Engineer: The target is a Streptococcaceae DNA processing protein of the Smf family.

Target sequence: MNNFELFKLKKAGLTNLNILAILDYQEKQEKSLSLRNMAVVSKCKNPILFMEKYKALDTKELRKEFNCFPSVSILDDEYPLELKHCYNPPVLLFYQGNLELLNRPKMAVVGARTASATGTKSVQKIVKELGNHFVIVSGLARGIDTSAHLSALKNGGASIAVIGCGLDVYYPKENKQLQAYMAKNHLVLSEYVAGEAPLKFHFPERNRIIAGYQI

Starting minibinder: MRRLVVEWERNGRRYRVEFEYNPDDTFRVLFQIDDDPIYLSGRVDESAYSIDVDPREPRIRVTRR

The predicted pose of the binder on its target:
Amino acid sequence: MNNFELFKLKKAGLTNLNILAILDYQEKQEKSLSLRNMAVVSKCKNPILFMEKYKALDTKELRKEFNCFPSVSILDDEYPLELKHCYNPPVLLFYQGNLELLNRPKMAVVGARTASATGTKSVQKIVKELGNHFVIVSGLARGIDTSAHLSALKNGGASIAVIGCGLDVYYPKENKQLQAYMAKNHLVLSEYVAGEAPLKFHFPERNRIIAGYQI
Amino acid sequence: MRRLVVEWERNGRRYRVEFEYNPDDTFRVLFQIDDDPIYLSGRVDESAYSIDVDPREPRIRVTRR
């Protein structure tokens, strides 16, 4: 099982929990699984549909999609143990920037999408204290998230953004330059493939990665 | 587990801090300023860091041991 094989399972319609069930079984049994056995072990809702989608995958087209951005998986040595031990850890993350930030001490800072001047000033004070010791993790949302990222950068610290869309999609638009700067000089993570739109249900999913647990 | 809840008022604003530290070194902080929540979470080795709340100054301080 490699990162491209994990990507194929996702494209065939398996959830992150379905894929985790396959990986857990393979680790305990120390053997690879056939497509049929993966369908059974995954506990997916429609194993026949999964197998049909998997067989119908255009591997050449999928390789192009997979290669748009580098990836790190739960199988890679670079994947942090604390993330691996959380509920529903992401099996595959695409990234831009400095992957080594993922294994430094981290502090998540999140909050309201509309922040008062007092809230913004408080984040600035908090992150000025924390950013000397911790990489600041947030979601590039408007408000508190933006203030947390900017404060970390302004104080010479490091920051990680975890987003709810493809790495080539800039959302919210107000943060396009911040996202591009972080992609070059820091780290931006996404569970989503290139071009993926920022769908509303992505944001609760993304938030579990920011906190290192499911809320 | 250690848990702290402190509320105070300063200059017409309400402040509340909820702090929770767990045996696995995970912690959560809610810092509430009127209706504006700020959530912090992470893993902190207490042998390496001290985290303090000062209710007279609405802030969190980190001290390396």
């Amino acid at each position: 099982m490699n990162n491209f094989e994990l990507f194929k399972l996702k494209k065939a319609g398996l959830t992150n929990l379905n894929i985790l069930a396959i990986l857990d079984y393979q680790e305990k049994q120390e053997k690879s699984l056939s497509l049929r056995n993966m369908a059974v072990v995954s506990k997916c809702k429609n194993p026949i549909l999964f197998m049909e989608k998997y067989k119908a995958l255009d591997t050449k087209e999928l390789r192009k999609e997979f290669n748009c951005f580098p990836s790190v998986s739960i199988l890679d040595d670079e994947y942090p143990l604390e993330l691996k031990h959380c509920y529903n850890p992401p099996v595959l993350l695409f990234y831009q920037g400095n992957l080594e930030l993922l294994n430094r001490p981290k502090m998540a800072v999140v909050g309201a999408r509309t922040a008062s001047a007092t809230g913004t000033k408080s984040v600035q004070k908090i992150v000025k204290e924390l950013g000397n010791h911790f990489v600041i993790v947030s979601g590039l949302a408007r408000g508190i998230d933006t203030s947390a990222h900017l404060s970390a950068l302004k104080n010479g610290g490091a920051s990680i953004a975890v987003i709810g869309c493809g790495l080539d999609v800039y959302y919210p638009k107000e943060n396009k330059q911040l996202q591009a700067y972080m992609a070059k000089n820091h780290l931006v993570l996404s569970e989503y493939v290139a071009g993926e739109a920022p769908l509303k249900f992505h944001f609760p999913e993304r938030n579990r990665i920011i906190a290192g647990y499911q809320i | 587990m250690r848990r702290l809840v402190v509320e105070w008022e300063r200059n017409g604003r309400r402040y509340r801090v909820e702090f929770e530290y767990n045996p696995d070194d995970t912690f959560r902080v809610l810092f509430q300023i009127d209706d504006d929540p700020i959530y912090l979470s992470g893993r902190v080795d207490e042998s390496a860091y001290s985290i303090d709340v000062d209710p007279r100054e609405p802030r969190i301080r980190v001290t390396r041991r």

Analyst: All structures and binding outcomes here are computed predictions, not measurements.

Engineer: Does the binder edit Val44→His make the association less stable?

Analyst: Yes, it is predicted to be less stable. Val44, in a binder loop, rests against target Phe134, while histidine finds no lasting partner. That aromatic surface probably prefers a nonpolar neighbor. The starting sequence remains the working design.

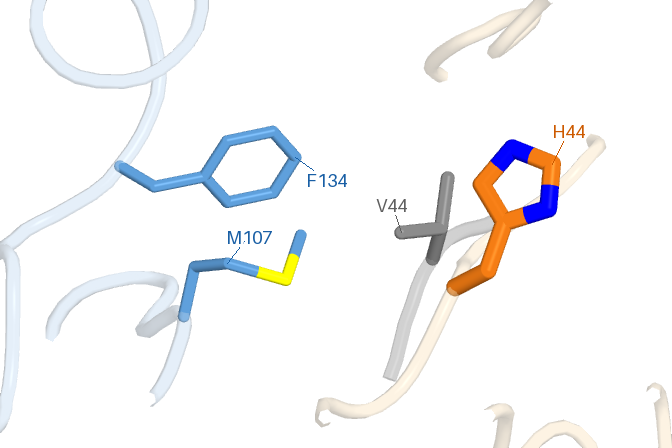
Val44→His near target Met107 and Phe134, with the old side chain gray, the new one orange and target residues blue. Each close-up shows one of several predicted models, with close polar atoms joined by dashes; the text follows the consensus of the predictions, so the two can differ.

Engineer: Is Pro58→Val a stronger binder, a weaker one, or no change?

Analyst: A stronger predicted binder, so it becomes the working design. Proline, in strand 6, has no consistent target contact, whereas valine grazes the target helix at Ser122, Lys125 and Ile126. Binder Glu57 gains a backbone hydrogen bond to target Lys125, and binder Val62 trades target Glu129 and His133 for Leu130. Removing proline's constraint may let this stretch settle against the helix.

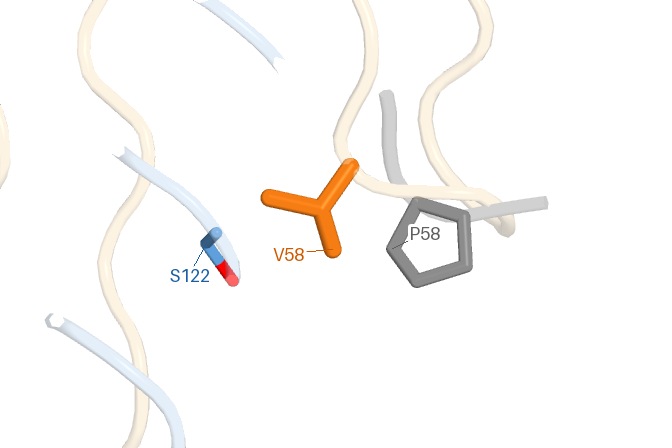
Pro58→Val beside target Ser122.

Engineer: Would you keep Tyr39→Val or drop it?

Analyst: Drop it; predicted binding suffers badly. Tyr39, in binder strand 4, pairs backbone to backbone with target Val110 and also packs against it. The variant cannot be placed reliably. Valine could make the same backbone bond, so the larger aromatic side chain probably matters.

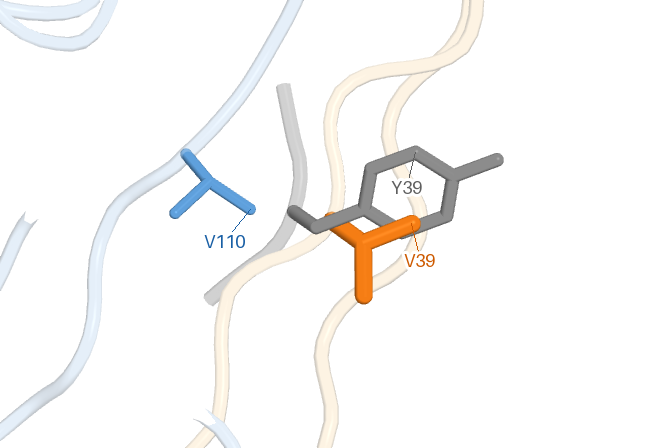
Tyr39→Val overlaid on the earlier pose, beside target Val110.

Engineer: Does Asp36→Asn leave binding intact?

Analyst: No, it severely impairs modelled binding. Asp36, also in strand 4, hydrogen-bonds to target Ser116, and with asparagine no dependable pose emerges. The two side chains are similar in size, which suggests that the site needs the charged carboxylate, a stronger hydrogen-bond acceptor.

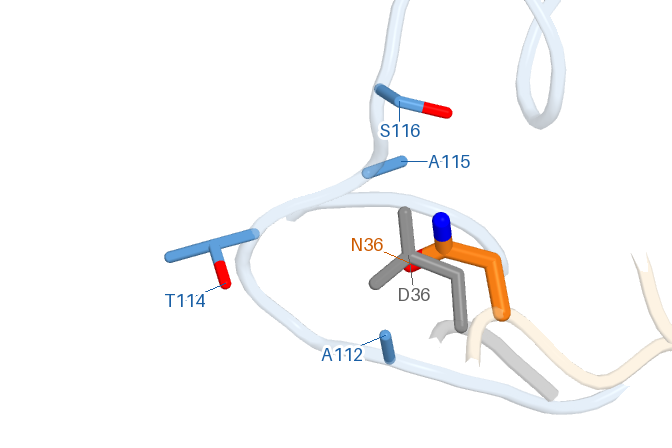
Asp36→Asn overlaid on the earlier pose, near target Ala112, Thr114, Ala115 and Ser116.

Engineer: Does Arg13→Ile + Phe31→His destabilize the association?

Analyst: Yes, greatly, in the prediction. In binder strand 2, Arg13 hydrogen-bonds to and lies against target Thr118, which isoleucine only brushes. In strand 3, Phe31's packing against target Ile126 gives way to faint histidine contacts with Ser122 and Ile126. Binder Thr26 also loses target Ile215. Either edit could be responsible.

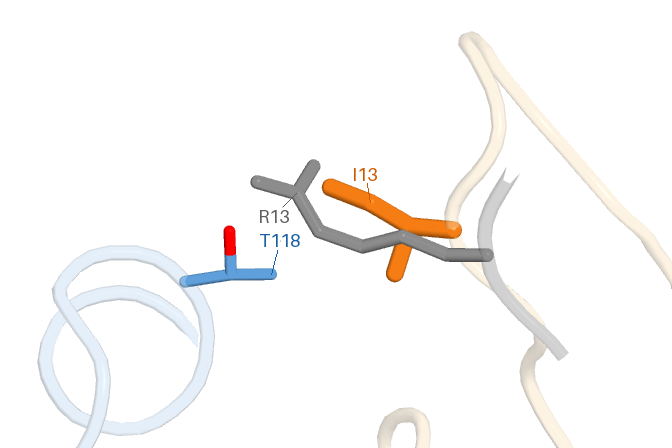
Arg13→Ile beside target Thr118.

Engineer: Where does Glu57→Pro fall: stronger, weaker or unchanged?

Analyst: Much weaker, as computed. This loop glutamate holds target Lys125 through a salt bridge and a backbone hydrogen bond, and proline keeps neither. Binder Phe31 also slips from target Ile126 to Ser122. Both the missing charge and the stiffer backbone may contribute.

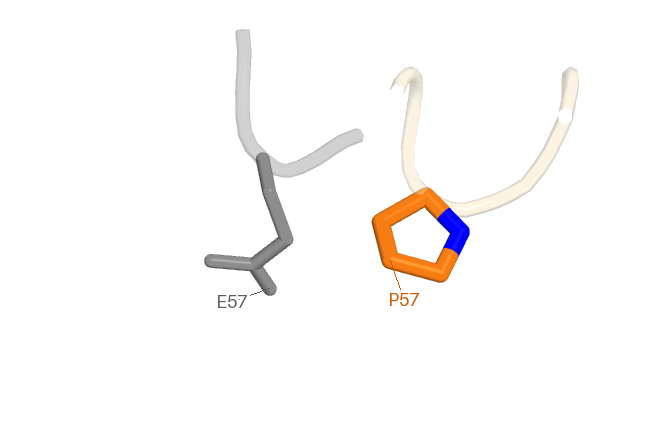
Glu57→Pro with the old binder overlaid on the new pose, and no target residue near enough to draw.

Engineer: Keep or drop Leu40→His?

Analyst: Drop it; expected binding falls sharply. Leu40, in strand 4, nestles against target Val109 and Ile126, while the variant has no convincing placement. A polar ring probably fits poorly between those hydrophobic side chains.

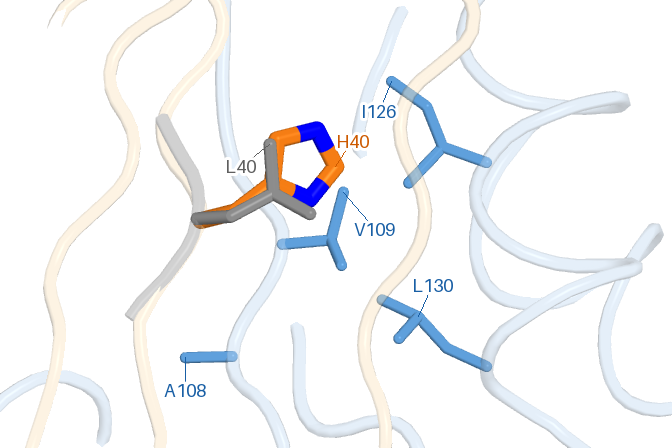
Leu40→His overlaid on the earlier pose, among target Ala108, Val109, Ile126 and Leu130.

Engineer: Does binding survive Phe31→Met + Tyr49→Leu intact?

Analyst: No, it is predicted to be far weaker. Methionine still meets target Ile126, and leucine, in strand 5, skims target His133 as tyrosine does. However, the pose shifts: binder Ile60 gains target Ile126, and binder Val44 loses target Phe134. The contacts at the edited positions don't explain the loss, and neither edit can be singled out.

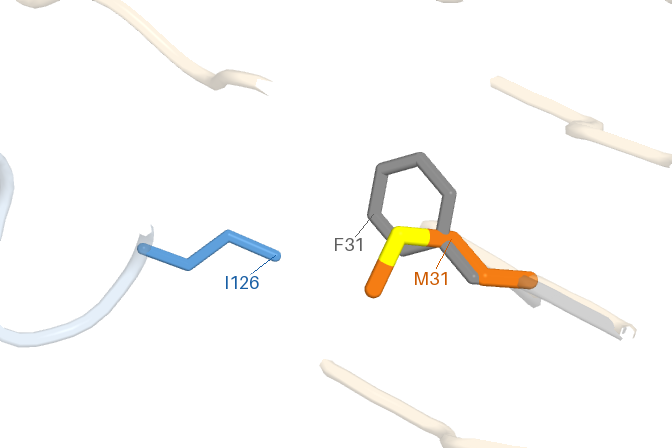
Phe31→Met beside target Ile126.

Engineer: Does Arg61→Lys make the complex less stable?

Analyst: No, computed stability is about the same. Arg61, in strand 6, forms a salt bridge with target Glu129, which lysine hardly reaches. Binder Val62 regains its backbone hydrogen bond to target Glu129 and its contact with His133 but leaves Leu130, and binder Thr26 loses target Ile215. These changes may cancel out. The working design retains arginine.

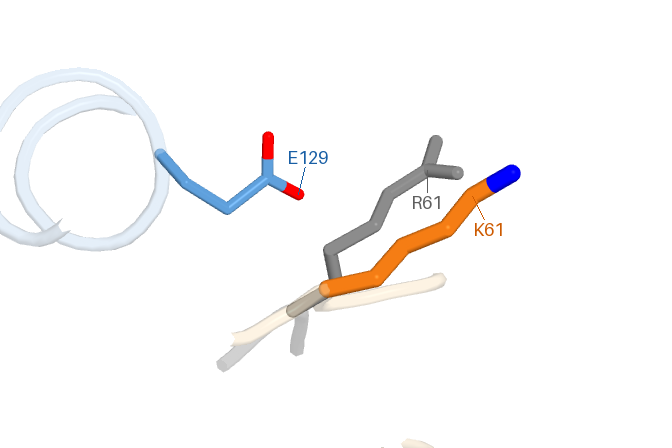
Arg61→Lys beside target Glu129.

Engineer: How would you sort Arg13→Ser + Val62→Asp: stronger, weaker or no change?

Analyst: A far weaker predicted binder, with no trustworthy pose. Serine may be too short to replace arginine's hydrogen bond to target Thr118. Aspartate brings a charge to strand 6, where valine sits against the nonpolar target residues Leu130 and Phe134. This trial cannot separate those possible costs.

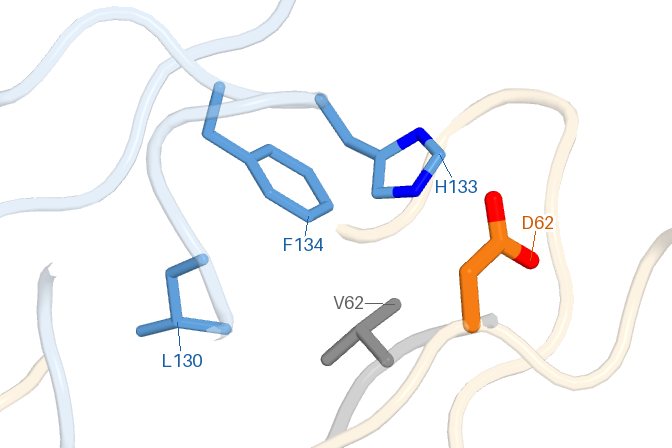
Val62→Asp overlaid on the earlier pose, near target Leu130, His133 and Phe134.

Engineer: Would you keep Arg13→Glu + Ile38→Asn?

Analyst: Drop it; modelled binding suffers heavily, and the binder's placement becomes uncertain. Ile38, in strand 4, fills a hydrophobic patch formed by target Gly119, Val123 and Ile144, where a polar amide is probably costly to bury. The charge reversal at position 13 may also disturb the contact with target Thr118, so the cause is unresolved.

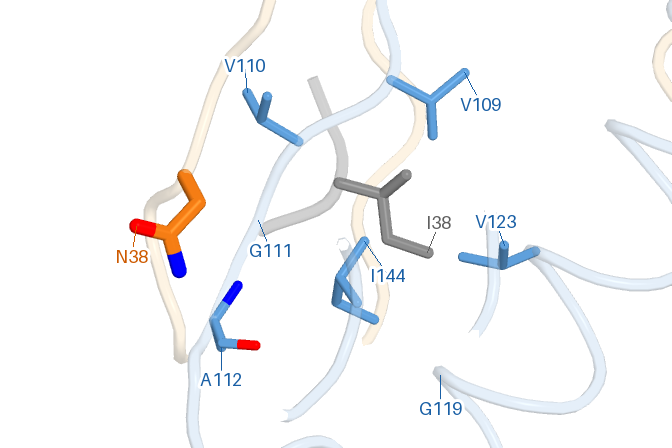
Ile38→Asn overlaid on the earlier pose, among target residues including Gly119, Val123 and Ile144.

Engineer: Does Phe27→Ile + Gly42→Ala leave binding intact?

Analyst: No, predicted binding is greatly impaired. Phe27, in strand 3, leans on target Met107, a contact isoleucine loses. Gly42, in strand 4, lightly touches target Lys106, Met107 and Gln214, while alanine packs against Met107. Losing the ring, crowding from the new methyl group, or both could be at fault.

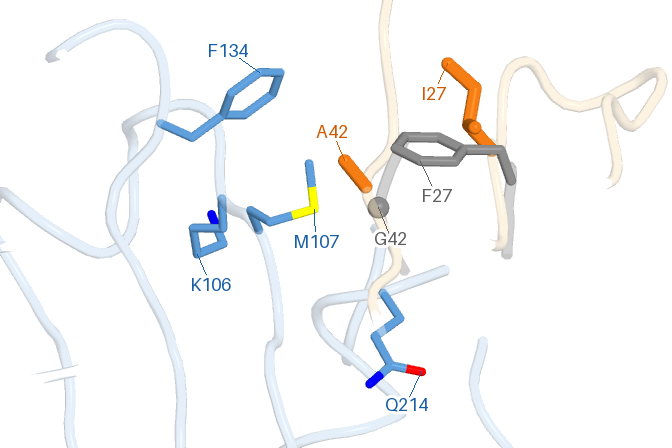
Phe27→Ile + Gly42→Ala near target Lys106, Met107, Phe134 and Gln214.

Engineer: Is the association less stable with Asp36→Arg + Glu57→Trp?

Analyst: Yes, it is expected to be far less stable, and no reliable pose appears. The edits remove the carboxylates that engage target Ser116 and Lys125. That fits the earlier single edits at both positions, though each one's share here is unknown.

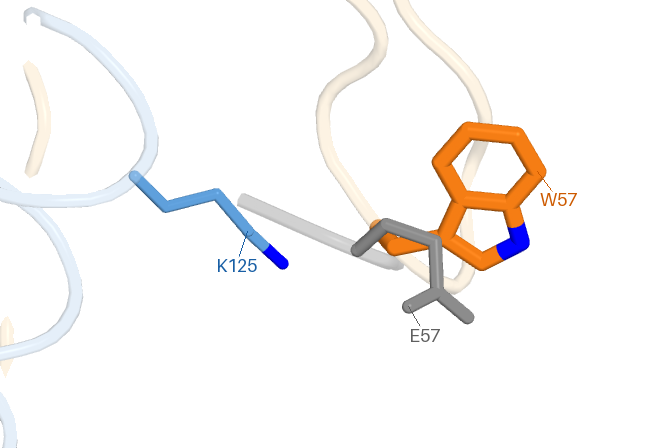
Glu57→Trp overlaid on the earlier pose, beside target Lys125.

Engineer: Stronger, weaker or unchanged for Pro37→Val + Leu40→Val?

Analyst: Stronger in the prediction, so both strand 4 edits join the working design. Val37 preserves proline's backbone pairing with target Ala112. Val40 keeps target Val109 and exchanges Ile126 for Met107. Binder Asp36 now also lies against target Gly119, while binder Val62 leaves target Leu130 for packing and a backbone hydrogen bond with Glu129. Valine favors strand geometry and may improve the pairing, but neither edit is tested alone.

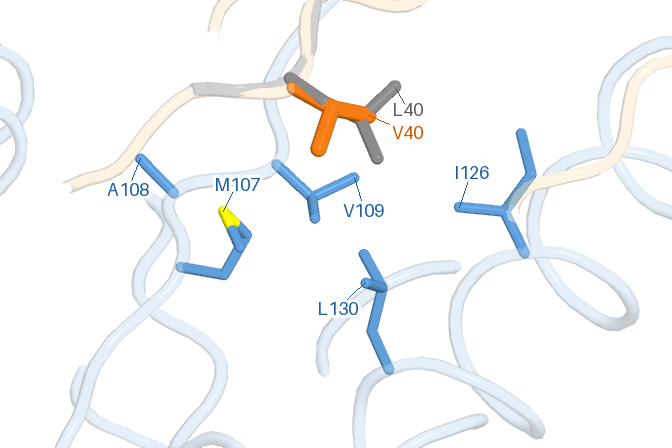
Leu40→Val among target Met107, Ala108, Val109, Ile126 and Leu130.

Engineer: Keep or drop Tyr39→Gln + Val40→Ala?

Analyst: Drop it; computed binding is far worse. Glutamine retains the backbone hydrogen bond to target Val110 but loses tyrosine's packing. Alanine only grazes target Met107, Ala108 and Val109. Binder Tyr49 loses target Phe134, and target Glu129 meets binder Arg59 instead of Val62. Backbone pairing seems insufficient without side-chain packing, though either edit could dominate.

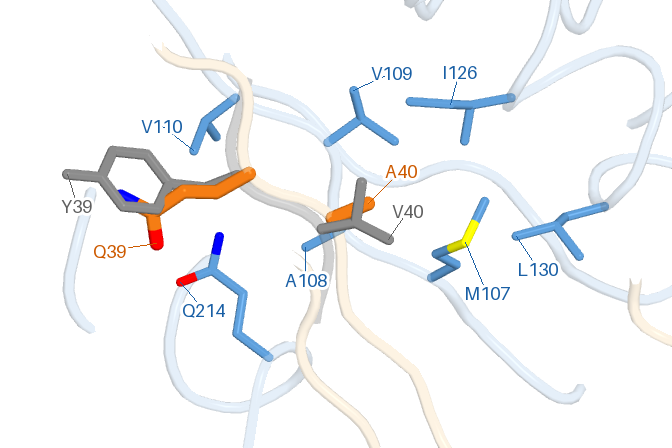
Tyr39→Gln + Val40→Ala near target residues including Met107, Val109 and Val110.

Engineer: Which design is best overall?

Analyst: The one carrying Pro37→Val + Leu40→Val + Pro58→Val. It is predicted to bind far better than the start, with a confidently modelled interface.

Final sequence: MRRLVVEWERNGRRYRVEFEYNPDDTFRVLFQIDDDVIYVSGRVDESAYSIDVDPREVRIRVTRR

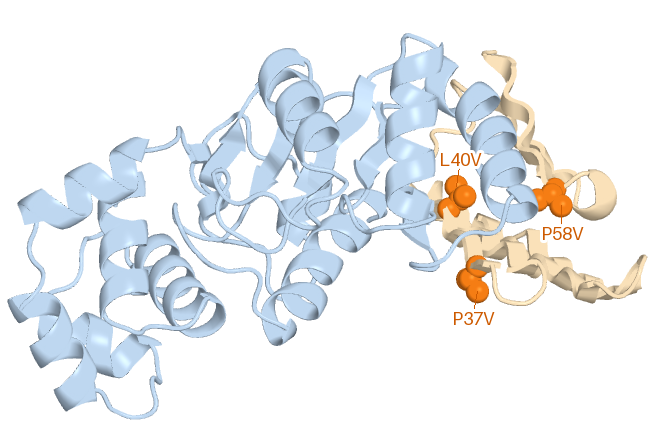
The final complex, with the target pale blue, the binder pale orange and side chains that differ from the start as orange spheres.

Engineer: What does this target want from a binder?

Analyst: The predictions favor a strand that pairs with the target's backbone: binder Val37, Tyr39 and Ser41 opposite target Ala112, Val110 and Ala108. Along it, they favor aspartate at 36 for target Ser116, tyrosine's bulk at 39, and a nonpolar side chain at 40 for target Met107 and Val109. Binder Ile38 covers target Val123, Ile126 and Ile144. Beside the target helix, they favor glutamate at 57 near target Lys125 and valine over proline at 58, while 61 accepts arginine or lysine.

Hydrophobic packing surrounds this strand, with binder Phe27 on target Met107, Phe31 on Ile126, and Val44, Tyr49 and Val62 on Phe134. Support for positions 27, 31, 38, 49 and 62 comes from contacts and paired edits, so it is less certain. The predictions favor avoiding polar groups on these nonpolar patches, proline at 57, and the loss of either the charge at 36 or the ring at 39.